Side-chain edits to a minibinder against a bacterial Aha1-like domain

The target is a bacterial protein containing an Activator of Hsp90 ATPase homologue 1/2-like C-terminal domain. Its site is a face of β-strands and adjoining loops, with a hydrophobic middle and charged edges. All structures and binding outcomes described here were computed, and none was measured in an assay.

Target sequence: MSANIYQEVIIHSSPNSVYETLLNEQQFSEVTGGAPTKIVPEEGGHFSLFGGMIEGRTIELVANERIVQAWRAANWEPGVYSIAKFDIQTKGDETLLVFTHSGFPEEQKPHLEAGWHENYWLPLQKHLSE

Starting binder, 64 residues: SLERLIYNIGFILDMMGVQEERAKKKLEEAKSEEEKKKIIKNFVKSMKNAIDTIERLIERYLKQ

Modelled complex:
């Protein structure tokens, strides 16, 4: 209801695999084709993704179920963060990832809408569909 | 822990303050009532999401 971006994604892997891949710096780096990646996988932990183009900190973790991040592109005005929520749900023997994103600069919406699919979901699906 | 909860709530409150400042600047630059309404609508959506996030963190802590 209050989200500016809402996306649902089916991933042909378990919730545990999706959760771990999003939080493990080695696995996330592989998803992005080897981009420099740093993730402190705990609440309050900082992350730097896509070679530093994306950064932020983790706000909430519920094992295999939920990740909430204060998330920003490095070129946004200093101090501007958005809230990205990854709700990871079991759907049969697969995962339904329900993603919401709000608080980002409004002019970025078309770029972000496409970017989540191109840079996160499609590579994640490819990585985990083995 | 309670310390991590309070810290994360504080961070979300700081984020909301930055979003408020950005909304104020956009309203000053807005050229139409439709543009102003869109800015306000987006700001309210962002605030609601931030508040929902805080509430969820509190609820999890209280369930422990």
């Amino acid at each position: 209801m209050s989200a500016n971006i809402y996306q649902e994604v089916i991933i042909h892997s378990s919730p545990n695999s999706v959760y771990e891949t999003l939080l493990n710096e080695q696995q996330f780096s592989e998803v992005t084709g080897g981009a420099p990646t740093k993730i402190v996988p705990e609440e309050g932990g900082h992350f730097s993704l896509f070679g530093g183009m994306i950064e932020g900190r983790t706000i909430e973790l519920v094992a295999n179920e939920r990740i909430v991040q204060a998330w920003r592109a490095a070129n946004w005005e200093p101090g501007v963060y958005s809230i990205a929520k990854f709700d990871i749900q079991t759907k049969g023997d697969e995962t339904l990832l329900v993603f919401t994103h709000s608080g980002f600069p409004e002019e970025q919406k078309p770029h972000l809408e496409a970017g989540w699919h191109e840079n996160y979901w499609l590579p994640l699906q490819k990585h985990l569909s083995e | 822990s309670l310390e991590r909860l309070i810290y994360n709530i504080g961070f979300i409150l700081d984020m909301m303050g930055v979003q408020e400042e950005r909304a104020k600047k956009k309203l000053e630059e807005a050229k139409s009532e439709e543009e102003k309404k869109k800015i306000i609508k987006n700001f309210v959506k962002s605030m609601k999401n931030a508040i929902d996030t805080i509430e969820r963190l509190i609820e999890r802590y209280l369930k422990q």

The binder laid two helices across the site. From helix 1, F11, I12, M15 and V18 covered a target surface that included I59, A70, V80 and Y81. Helix 2 made mostly polar contacts, running from target E106 past S102 and K85 to E43 and E60. Each round made one edit to the baseline, meaning the best design up to that point.

1. M15I put a shorter, β-branched residue in helix 1, where methionine had packed against target A70, Y81, S82 and I83. Predicted binding was stronger, and the variant became the baseline. I15 kept only the contact with Y81, so the gain did not come from touching more of the target. A less flexible side chain may have fitted more easily, though the contacts do not establish that.

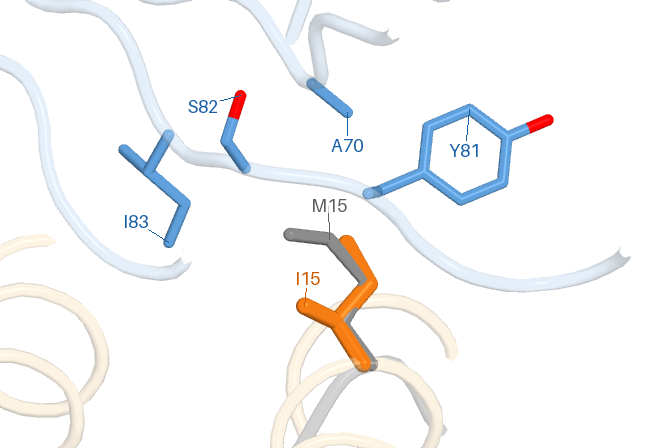
Binder edit M15I near target A70, Y81, S82 and I83, with the old side chain in gray, the new one in orange and target residues in blue. Dashes in these pictures mark polar contacts in a single prediction; the description keeps to bonds found in a majority of the models.

2. R60M removed a positive charge near the end of helix 2. The arginine had formed a salt bridge with target E43, hydrogen-bonded to the backbone of L61 and lain against E60 and V62. The result was a large predicted loss, and R60 stayed. The variant could not be placed reliably on the target. Methionine is long but can replace neither polar interaction, which probably mattered at this acidic edge.

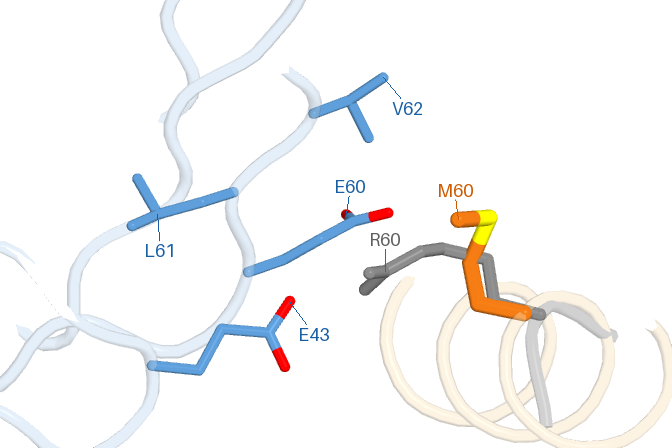
Binder edit R60M, overlaid on the earlier design's pose, with target E43, E60, L61 and V62.

3. Q19N shortened by one methylene the binder amide that hydrogen-bonded to the backbone of target Y81. This was a poorer predicted binder and was dropped. N19 only grazed Y81 and G103, and the hydrogen bond was gone. The same functional group apparently could not reach its partner from a shorter stem.

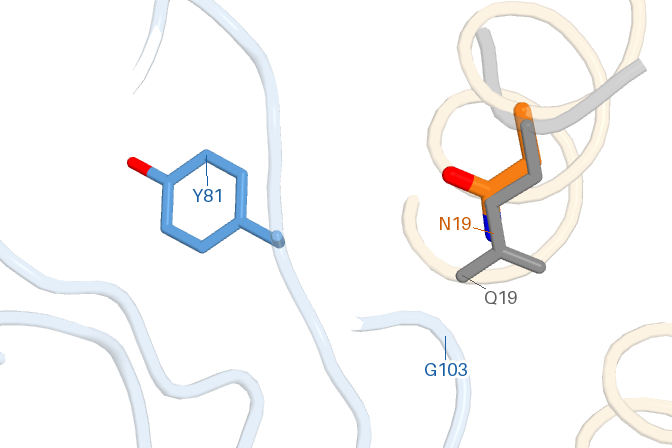
Binder edit Q19N beside target Y81 and G103.

4. K38R exchanged one positive residue for another in helix 2, where the baseline's lysine made only glancing contact with target E106. Predicted binding was essentially unchanged, so K38 remained. The arginine did form a salt bridge with E106. An ion pair at the rim competes with water, which may be why it added so little.

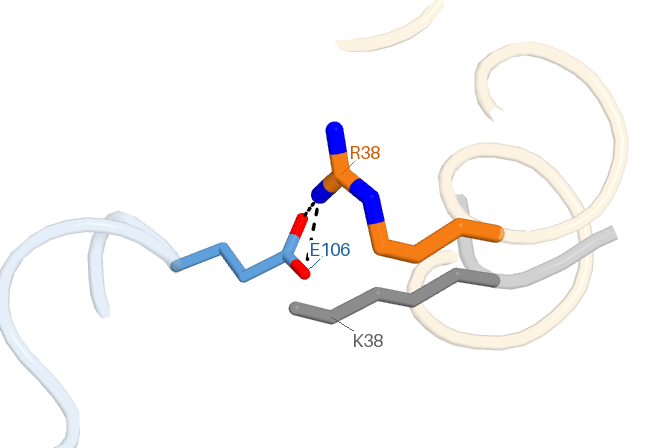
Binder edit K38R beside target E106.

5. I15V trimmed a carbon from the binder isoleucine resting on target Y81. The edit was computed to be about neutral, and I15 was kept. Valine still packed on Y81, while binder N49 lost its packing against target S102. A compact, branched side chain seemed sufficient at position 15.

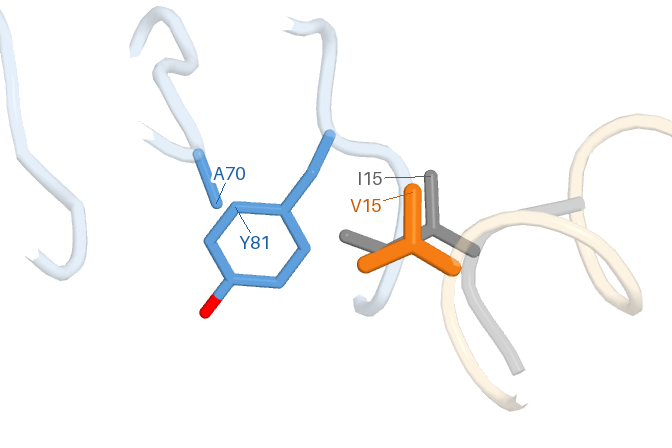
Binder edit I15V with target A70 and Y81.

6. Q19E replaced the binder amide bonded to the target Y81 backbone with a carboxylate of nearly the same shape. This was expected to reduce affinity sharply, and the baseline stood. E19 lay against target G103 without the hydrogen bond, and binder R56 lost its salt bridge to target E60. Glutamate has the length but no side-chain donor, and its charge would be costly to shield from water. Together with Q19N, this suggested a need for both reach and a neutral amide.

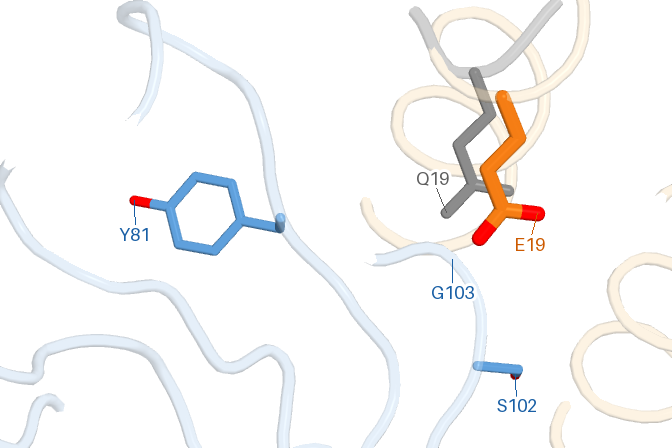
Binder edit Q19E with target Y81, S102 and G103.

7. A50N introduced a larger, polar residue in helix 2, where alanine had just brushed target I83. It made no appreciable difference to predicted binding and was not adopted. Asparagine was equally marginal against I83, so it seems to have found neither a partner nor an obstacle.

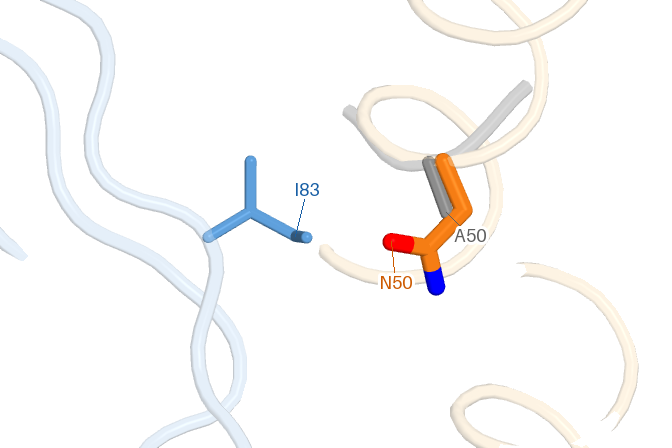
Binder edit A50N beside target I83.

8. I15W placed an indole ring where the binder's isoleucine met target Y81. Predicted binding was much weaker, and isoleucine stayed. No trustworthy arrangement of the complex emerged. Since isoleucine and valine had both outdone the longer methionine, the simplest reading was that space here was limited and tryptophan kept the helix from seating.

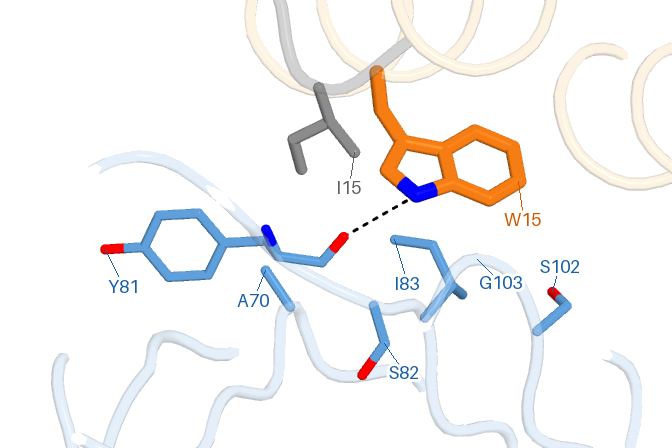
Binder edit I15W with target A70, Y81, S82, I83, S102 and G103.

9. R60N substituted a short, neutral amide for the binder arginine that engaged target E43, E60, V62 and the L61 backbone. The change was computed to be unfavorable and was set aside. N60 hydrogen-bonded to target E60, and binder N42 picked up a bond to the backbone of target A3, but the links to E43 and L61 were lost. Remaining polar may explain why asparagine cost less than methionine had.

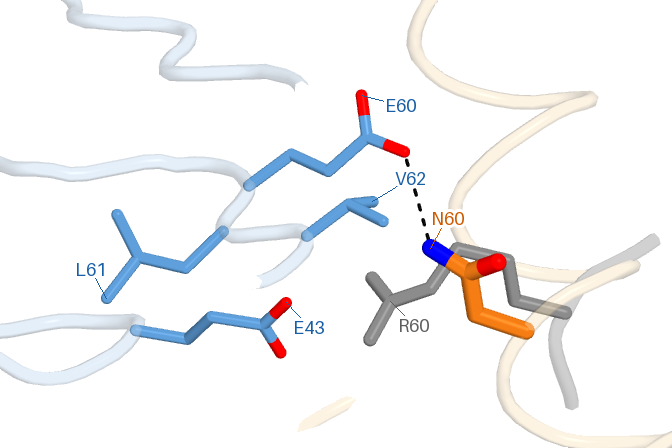
Binder edit R60N with target E43, E60, L61 and V62.

10. R56Y put an aromatic residue into a mixed electrostatic setting. The binder arginine had paired with target E60 and packed on R66, while lying close to the positive charges of both R66 and K85. The variant was a far poorer predicted binder and was discarded. Its position on the target was uncertain, leaving no contacts to interpret. Any relief from repulsion was presumably outweighed by losing the salt bridge or by a poor fit of the ring.

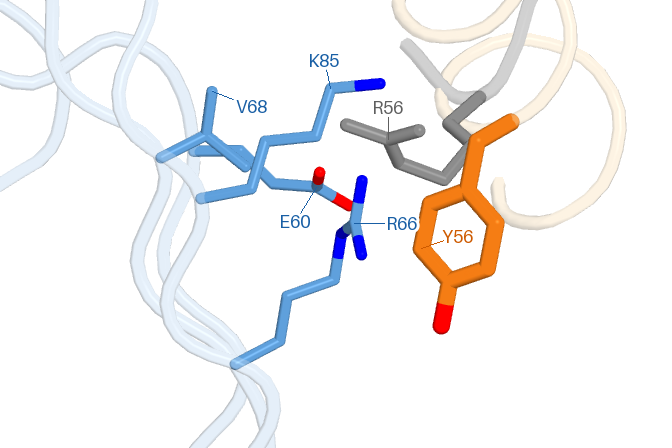
Binder edit R56Y with target E60, R66, V68 and K85.

11. K48R altered a helix 2 residue that had no persistent contact with the target. Predicted affinity held level, and the lysine was retained. Arginine found no steady partner either, as would be expected for a charge-preserving swap outside the interface.

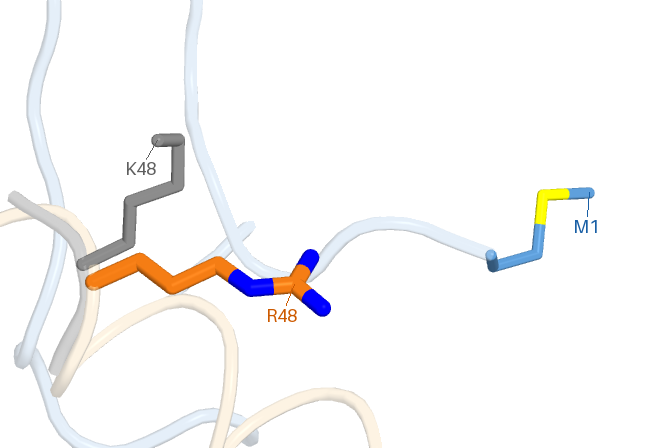
Binder edit K48R with target M1.

12. R22E reversed a charge in helix 1. The arginine had formed salt bridges with target E77 and E107 and packed against V80 and P105. A predicted loss followed, so R22 stayed. Glutamate still touched V80, but it gave up both bridges and the P105 contact and sat near the negative E77. Trading attraction for repulsion was the likely cause.

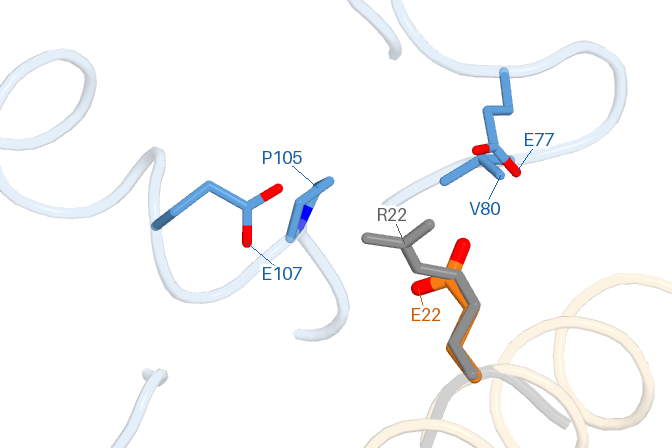
Binder edit R22E with target E77, V80, P105 and E107.

13. R60L put a branched hydrocarbon in place of the binder arginine, with its bonds to target E43 and L61 and its packing on E60 and V62. This was computed to be strongly unfavorable and was not kept. As with methionine, no dependable binding geometry was found. Leucine suits a helix well, so the missing charge and hydrogen-bond donors were the more plausible explanation.

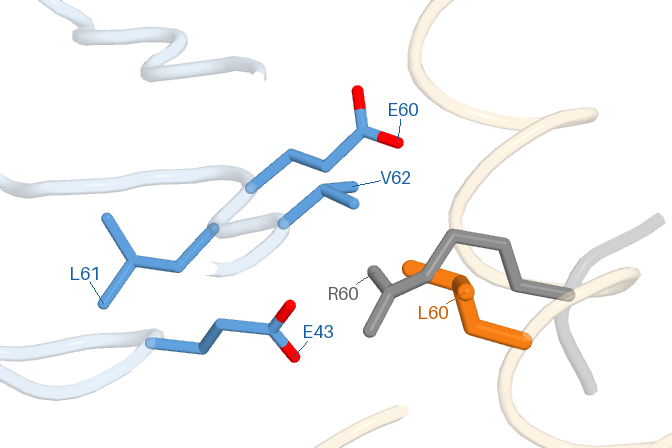
Binder edit R60L with target E43, E60, L61 and V62.

14. S46F replaced a small polar residue in helix 2 with a large aromatic one. The serine had hydrogen-bonded to the backbone of target G103. The edit was expected to enhance affinity greatly, and the variant became the baseline. F46 packed against target S82, I83, S102 and G103, probably filling space that serine had left open. Other contacts shifted too: binder F11 gained packing on target I59, Q19 added a hydrogen bond to the G103 backbone, and N49 moved its packing from S102 to I83. Binder Y7 and R22 stopped packing on target R57 and P105, respectively.

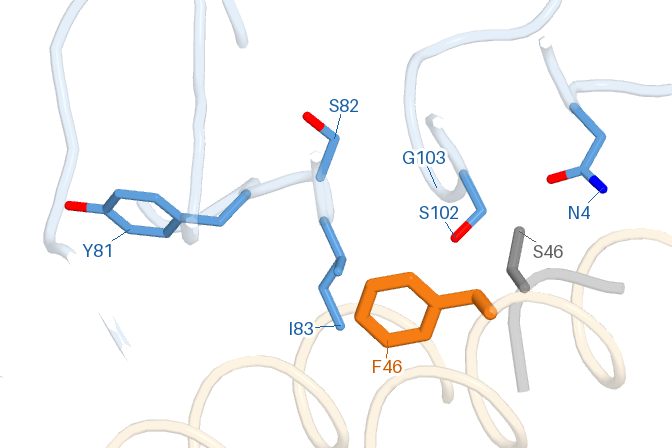
Binder edit S46F with target N4, Y81, S82, I83, S102 and G103.

15. N49D added a negative charge where the binder's asparagine packed on target I83 and hydrogen-bonded to S102. Predicted binding stayed about the same, and N49 remained. Aspartate preserved both contacts and formed a salt bridge with target K85, while binder R56 lost its packing on target R66. The new ion pair may only have repaid the cost of partly burying a charge.

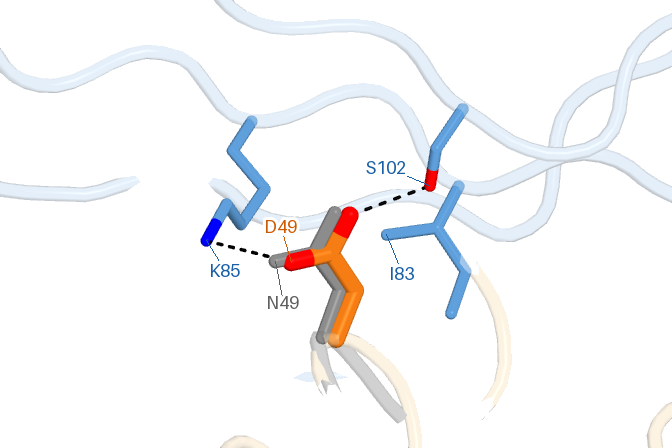
Binder edit N49D with target I83, K85 and S102.

16. I6L swapped isomers at a helix 1 position that made no lasting target contact. There was neither a predicted gain nor a loss of any note, and I6 was kept. Leucine also stayed clear of the target, which probably left the interface undisturbed.

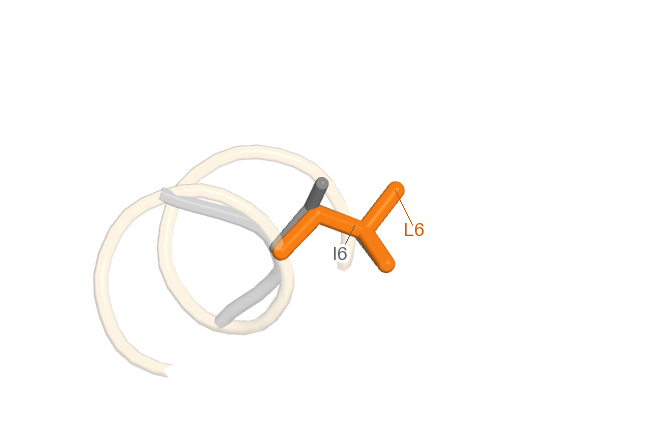
Binder edit I6L, with no target residue near enough to be drawn.

17. V18I added a carbon to the binder valine lying against target G79 and V80. The two designs were comparable predicted binders, so the baseline did not change. Isoleucine touched the same two loop residues, suggesting that the extra carbon had little further surface to cover.

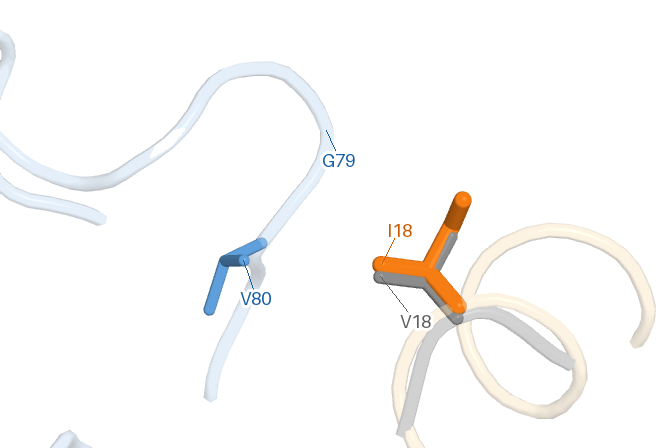
Binder edit V18I with target G79 and V80.

18. R60K replaced a guanidinium group with an amine. In the current baseline, the binder arginine paired with target E43 and hydrogen-bonded to the L61 backbone. Predicted binding was little altered, and R60 was retained. Lysine reproduced both interactions. Set beside methionine, leucine and asparagine, it indicated that this position needed a long, positive hydrogen-bond donor, a role either basic residue could fill.

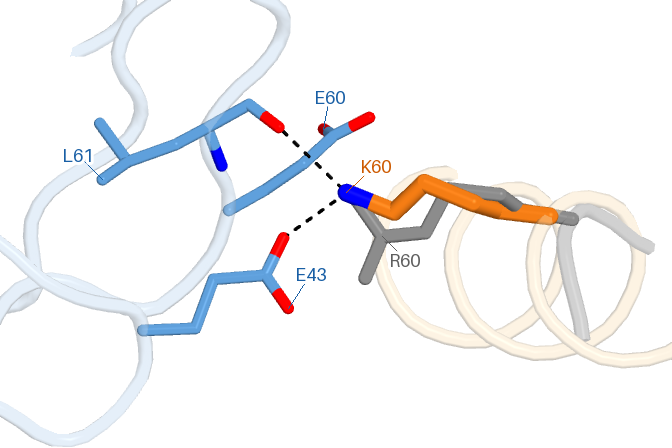
Binder edit R60K with target E43, E60 and L61.

The best design overall carried M15I and S46F. Its predicted binding was much stronger than that of the starting design, and its interface was modelled with confidence.

Final binder: SLERLIYNIGFILDIMGVQEERAKKKLEEAKSEEEKKKIIKNFVKFMKNAIDTIERLIERYLKQ

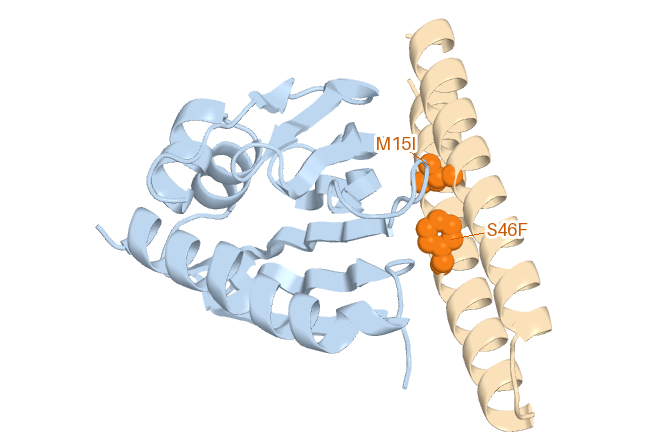
The final complex, with the target in pale blue, the binder in pale orange and the side chains that differ from the start as orange spheres.

For this target, the predictions favor a hydrophobic center with side chains sized to the available space. Binder position 46 did best with phenylalanine against target S82, I83, S102 and G103, although it was the only replacement tried there. Position 15 preferred compact isoleucine or valine against target Y81, and tryptophan should be avoided. Either of those branched residues also served at position 18. Binder F11 and I12 completed this surface around target I59 but were never varied.

Around that center, the predictions favor particular polar partners: glutamine at binder position 19 to reach the target backbone at Y81 and G103, arginine at 56 for target E60, and arginine or lysine at 60 for target E43 and the L61 backbone. Arginine also outperformed glutamate at position 22, although its salt bridges were not seen in the final model. The changes to avoid are shortening or acidifying position 19, an acid at 22, tyrosine at 56, and uncharged residues, especially hydrophobic ones, at 60. New salt bridges from positions 38 and 49 brought no clear predicted benefit, and neither did the substitutions at 6, 48 and 50, which had little or no contact with the target.